# Mutating a minibinder against protein-L-isoaspartate O-methyltransferase

The target was protein-L-isoaspartate O-methyltransferase from Pseudomonadota.

Target sequence: MQTDTEIAKSNMREQARFNMIEQQIRTWEVLDGAVLDLLKHVPREAFVPAQYAGLAFADIEIPIGEGQTMLSPKLEGRILQALEVRKTDKVLEIGTGSGYLTALLAKSAGEVISVELHASLSAAAKERLDRQNIGNVTLEVGNAADGWPAQAPYDVIVFTGSLPVSPEKVKQSLAIGGRMFVVIGDAPVMEATMIRRISADSFKHDVLFETCLPPLSNAPQPDRFQF

Starting minibinder: GVERLIELLERLGFRVNPYRYEDDDVEYTLIYAVLLDDDDEDEAPRTRDWITIFSLKDEGVIHIDVEIRRGNRLLGKYKIEL

All structures and binding outcomes here are computer predictions, judged by a model's score for the interface rather than by experiment.

## Trial 1: Y32D

Y32D made the design far inferior by the score. Tyr32, on the binder's second strand, had packed against the target's helical Gln23 and Gln24 and hydrogen-bonded to its Asp59. Aspartate kept no stable contact, and binder Tyr21 also lost target Met12. The short acid probably left this patch uncovered and may have been repelled by Asp59. The starting design remained the current lead.

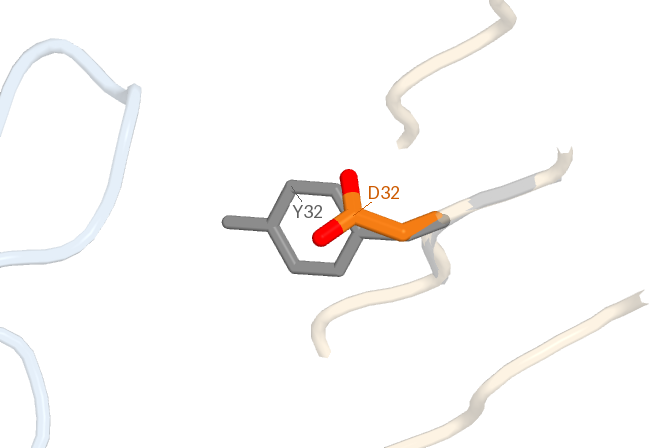
Y32D, with the old binder overlaid on the new pose and no target residue near enough to draw; close-ups show old side chains in gray, new ones in orange and target residues in blue. Each close-up shows one of several predicted models, with close polar atoms joined by dashes; the text counts only contacts that most of the models share.

## Trial 2: N72I+R73Y

Predicted affinity decreased with N72I+R73Y. Like the asparagine it replaced, binder Ile72 lay against target Phe209 and formed a backbone hydrogen bond with Glu210. Tyr73, on the fifth strand, packed against Glu210 as arginine had. These contacts did not explain the decline, and neither mutation could be blamed individually.

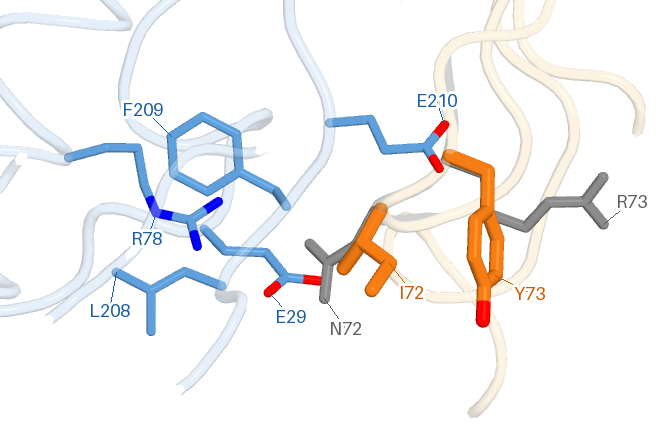
N72I+R73Y beside target Glu29, Arg78, Leu208, Phe209 and Glu210.

## Trial 3: N72Q+R73K

With N72Q+R73K, the modelled interface deteriorated sharply. Binder Gln72 gave up target Phe209 and the backbone bond to Glu210, instead hydrogen-bonding to the Thr27 backbone and resting against Trp28 and Glu29. Binder Lys73 formed a salt bridge with Glu210.

The pose shifted, and on the binder's first strand Tyr19 lost target Asn19, while Tyr21 lost Met12 and Ala16. The new contacts apparently could not compensate for loosening both ends of the interface.

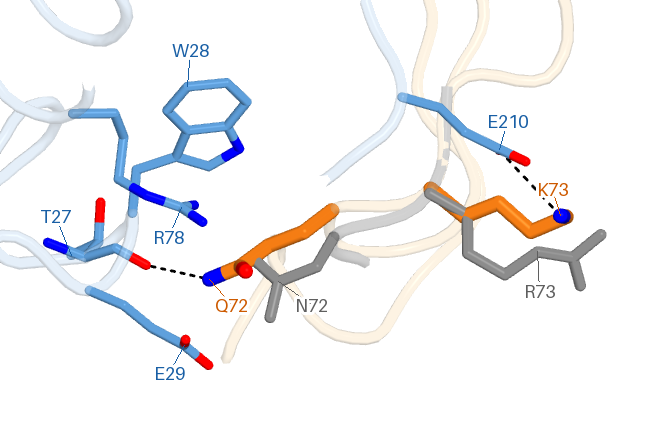
N72Q+R73K near target Thr27, Trp28, Glu29, Arg78 and Glu210, with the old binder overlaid on the new pose.

## Trial 4: D24N+Y28M

D24N+Y28M was predicted to be strongly deleterious. Asp24, in a binder loop, had formed a salt bridge with target Lys9, and Tyr28, on the second strand, had covered target Leu55 and Ala58. The model could not place the mutant reliably. Losing the charge, the aromatic ring or both might have been responsible.

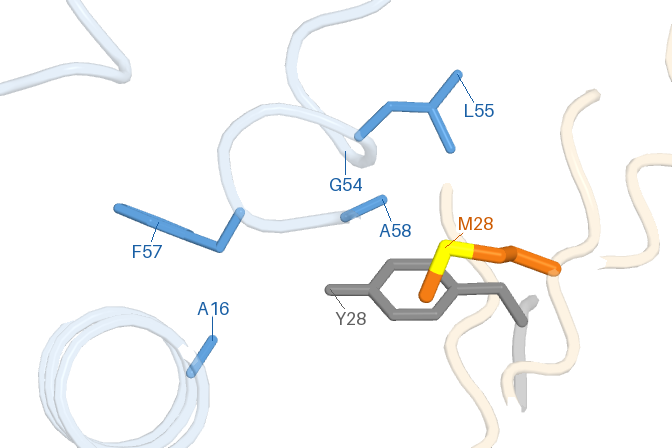
Y28M with target Ala16, Gly54, Leu55, Phe57 and Ala58.

## Trial 5: L30K

L30K greatly decreased predicted affinity. Leu30, on the binder's second strand, had only grazed target Asn19, Gln24 and Asp59. Although lysine might seem a natural partner for Asp59, no dependable binding mode emerged. One possible reason was the cost of stripping water from a charged group inside the interface.

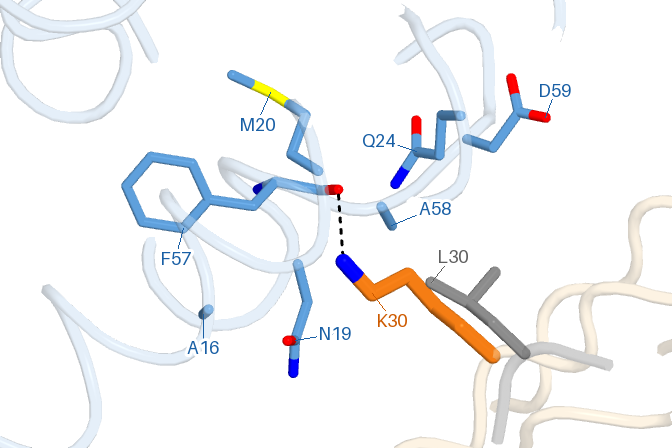
L30K among target Ala16, Asn19, Met20, Gln24, Phe57, Ala58 and Asp59.

## Trial 6: N72L

The N72L mutant was markedly inferior by the score. Leucine preserved the binder loop's packing on target Phe209 and its backbone bond with Glu210, so the contacts offered no explanation. Asparagine readily adopts backbone angles found in tight turns, and its small polar side chain may have suited this loop better than leucine, isoleucine or the longer glutamine.

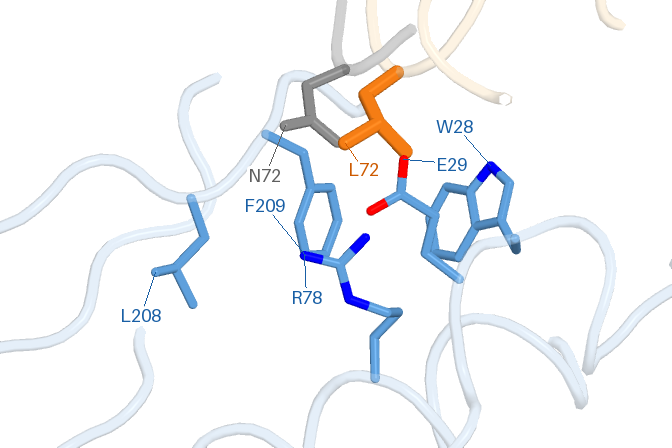
N72L with target Trp28, Glu29, Arg78, Leu208 and Phe209.

## Trial 7: Y19F

Y19F increased predicted affinity. Tyr19, on the binder's first strand, had packed against the target helix at Gln15, Ala16 and Asn19 and hydrogen-bonded to the Ala16 backbone. Phenylalanine kept the packing without that bond, while binder Leu30 and Tyr32 gained packing against target Asp59.

The ring therefore seemed to matter more than its hydroxyl, whose removal may have let the sheet settle closer. The Y19F design became the current lead.

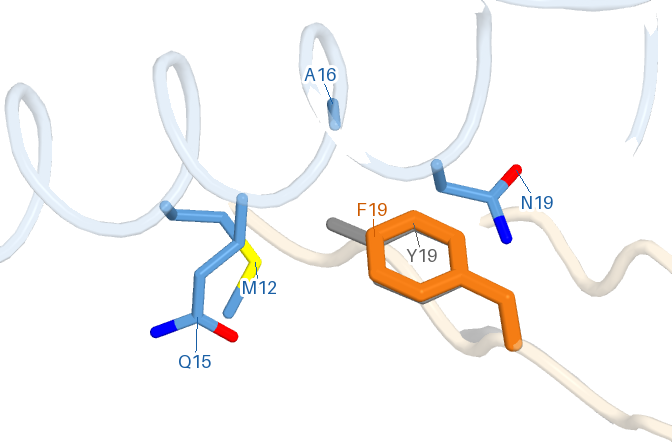
Y19F against target Met12, Gln15, Ala16 and Asn19.

## Trial 8: L30F+Y32S

The modelled interface improved when L30F+Y32S was added. In the current lead, binder Leu30 had packed only on target Asp59, while Tyr32 covered Gln23, Gln24 and Asp59 and hydrogen-bonded to the last. Phe30 now covered that same patch, and Ser32 merely brushed Gln23 and Thr27. Binder Glu67 also came near the like-charged Asp59.

In effect, the aromatic ring moved along the strand, which may explain why Tyr32 could be spared here but not in trial 1. Neither mutation was tested alone, so the credit belonged to the pair. Both were carried forward with Y19F as the current lead.

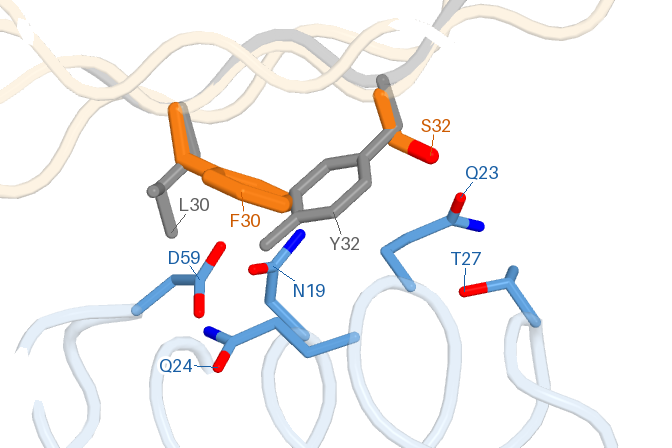
L30F+Y32S facing target Asn19, Gln23, Gln24, Thr27 and Asp59.

## Trial 9: D23F+L56I

D23F+L56I was inferior to the current lead by the score. Asp23, on the binder's first strand, had hardly reached target Gly54, whereas Phe23 packed on Ala53 and Gly54. On the third strand, Ile56 kept little of leucine's contact with target Leu55.

Binder Tyr21 exchanged its packing on target Ala16 and Gly54 for a hydrogen bond to the Gly54 backbone, and binder Val26 lost Gly54. Despite gains at binder Tyr28 and Trp50, the rearrangement seemed to cost more than it added.

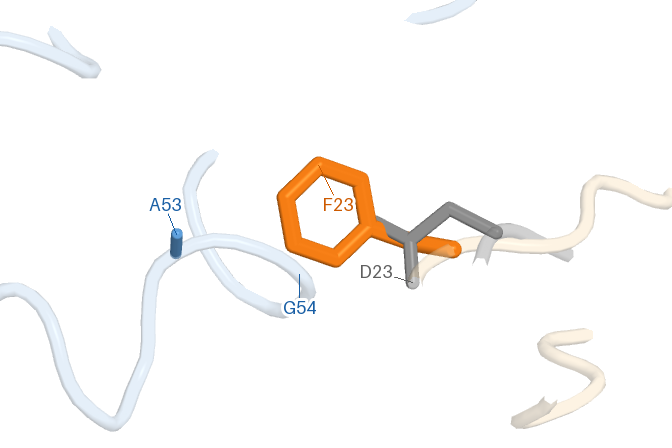
D23F, from the double mutant, beside target Ala53 and Gly54.

## Trial 10: D23F

On its own, D23F caused a large decrease in predicted affinity. Binder Phe23 again lay on target Ala53 and Gly54. Binder Val26 lost Gly54 and Leu55, and Tyr28 traded Ala58 for Gly54, while binder Asn17 gained a hydrogen bond to target Gln23.

In both trials, the added ring apparently displaced neighbours from this target loop. The milder decline in trial 9 suggested that L56I had partly offset the damage.

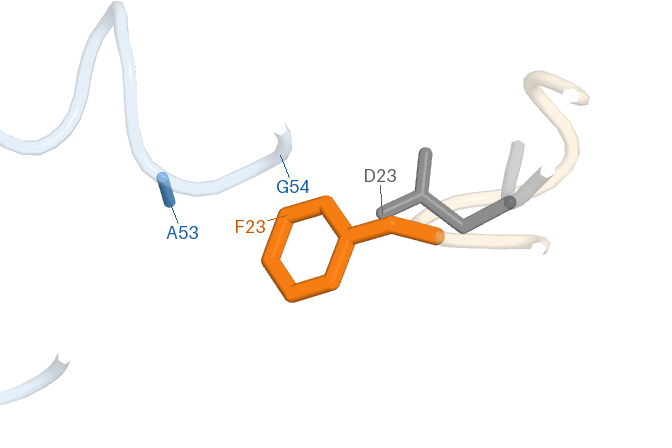
D23F alone, beside target Ala53 and Gly54.

## Trial 11: N17D+F30G

N17D+F30G was predicted to be highly deleterious. Asn17, on the binder's first strand, had rested against target Gln23, and Phe30 against Gln23, Gln24 and Asp59. Neither replacement held a lasting contact. The pose moved, and binder Phe19 left target Gln15, Ala16 and Asn19.

Glycine would be expected to leave a cavity and weaken the strand, although the new charge at position 17 could also have contributed.

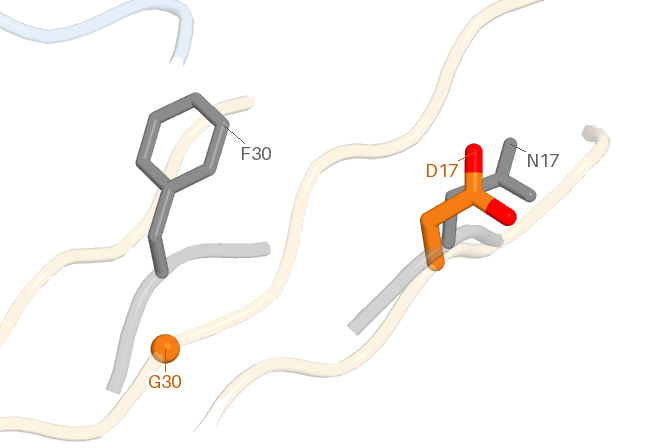
N17D+F30G, with the old binder overlaid on the new pose and no target residue near enough to draw.

## Trial 12: W50L

The modelled interface deteriorated severely with W50L. Trp50, on the binder's third strand, had packed on target Thr27, whereas leucine contacted Trp28 in a shifted pose. Binder Phe30 gained target Ala58 and Ile60, but Asn17 lost target Gln23, and Phe19 lost Gln15 and Ala16. With its neighbours unchanged, the large indole seemed to help keep the sheet in position.

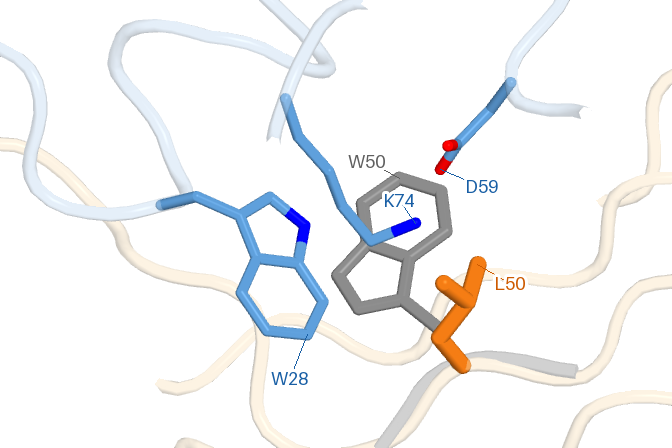
W50L near target Trp28, Asp59 and Lys74, with the old binder overlaid on the new pose.

## Trial 13: W50L+R69M

W50L+R69M was predicted to be roughly neutral. Binder Leu50 now kept tryptophan's contact with target Thr27 and added Trp28. Met69, on the fourth strand, packed on Trp28 as arginine had. Binder Ser32 gained packing and a hydrogen bond with target Gln23, binder Val34 reached Thr27, and binder Glu67 moved away from Asp59.

Comparison with trial 12 indicated that R69M compensated for W50L, perhaps because methionine and leucine formed a compatible nonpolar surface around Trp28. The pair offered no net advantage and was not carried forward.

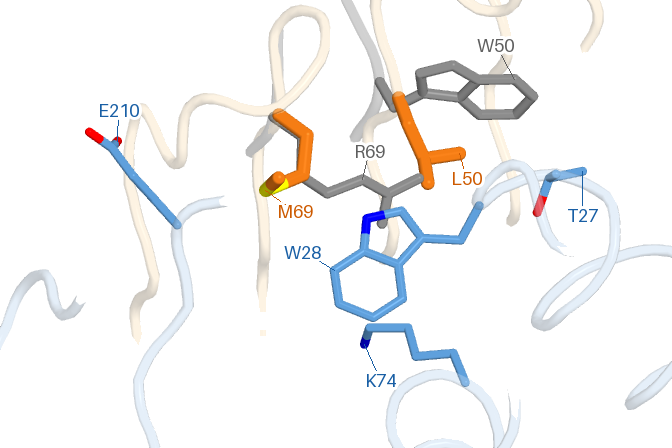
W50L+R69M with target Thr27, Trp28, Lys74 and Glu210.

## Trial 14: K77V

Predicted affinity was essentially unchanged by K77V. Lys77, on the binder's fifth strand, had made only glancing contact with target Glu61 and Cys212, and valine made no persistent contact. Binder Glu67 again moved away from target Asp59. Position 77 appeared peripheral, and the current lead was kept.

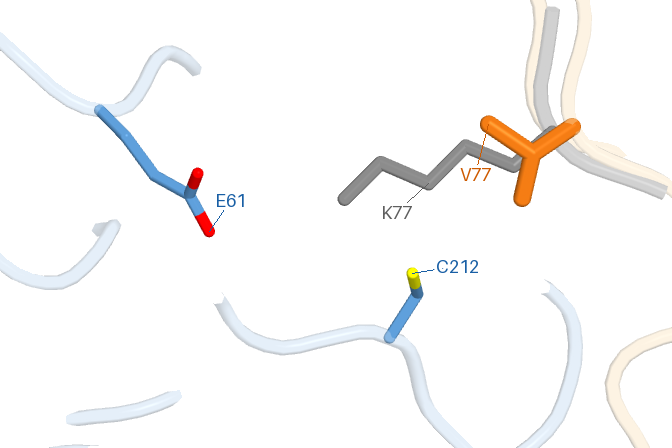
K77V near target Glu61 and Cys212.

## Trial 15: T52V

T52V proved far inferior by the score. Thr52, on the binder's third strand, had only skimmed target Asp59, yet the valine mutant could not be positioned with confidence. So slight a contact did not explain the result. Because valine has nearly the shape of threonine, the hydroxyl may have mattered beside the acidic Asp59 or within the binder itself.

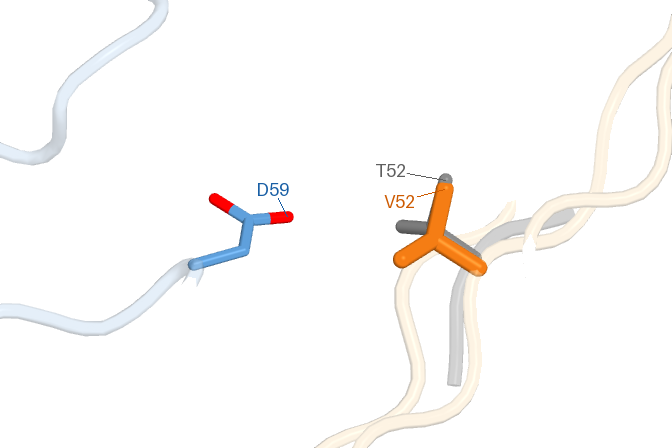
T52V beside target Asp59.

## The final design

The best design was the current lead from trial 8, Y19F+L30F+Y32S. It was far superior to the start by the score, and its interface was predicted with confidence.

Final sequence: GVERLIELLERLGFRVNPFRYEDDDVEYTFISAVLLDDDDEDEAPRTRDWITIFSLKDEGVIHIDVEIRRGNRLLGKYKIEL

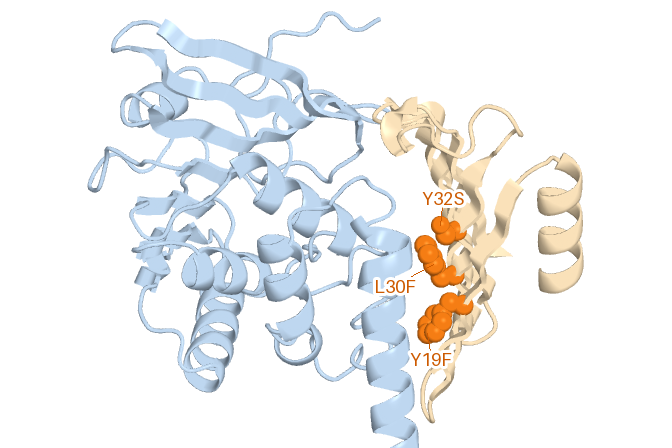
The whole final complex, with the target in pale blue, the binder in pale orange and side chains that differ from the start as orange spheres.

## What the predictions favored

The predictions favored a binder sheet presenting aromatic side chains to the target. Phe19 and Tyr21 covered the target helix around Ala16, with phenylalanine preferred to tyrosine at position 19. Phe30, paired with a small Ser32, covered target Gln23, Gln24 and Asp59. Binder Val26, Tyr28, Phe54 and Leu56 supplied largely nonpolar packing along the target loop from Gly54 to Ile60. Target Thr27 and Trp28 were served by binder Trp50 and Arg69, or about equally by leucine and methionine together.

Polar interactions held the other edge. Binder Asn72 and Leu74 hydrogen-bonded through their backbones to target Glu210, Asn72 also bonded to target Arg78, and binder Glu67 formed a salt bridge with target Lys74. The model favored keeping asparagine at position 72 and threonine at 52, while position 77 tolerated valine.

The predictions argued against lysine at binder position 30, aspartate at 32, a bulky ring at 23 and leucine at 50 without its compensating partner. Removing the ring at 28 or 30 was also disfavored, although each was tested only alongside another mutation. New contacts were generally a poor exchange when they displaced existing packing.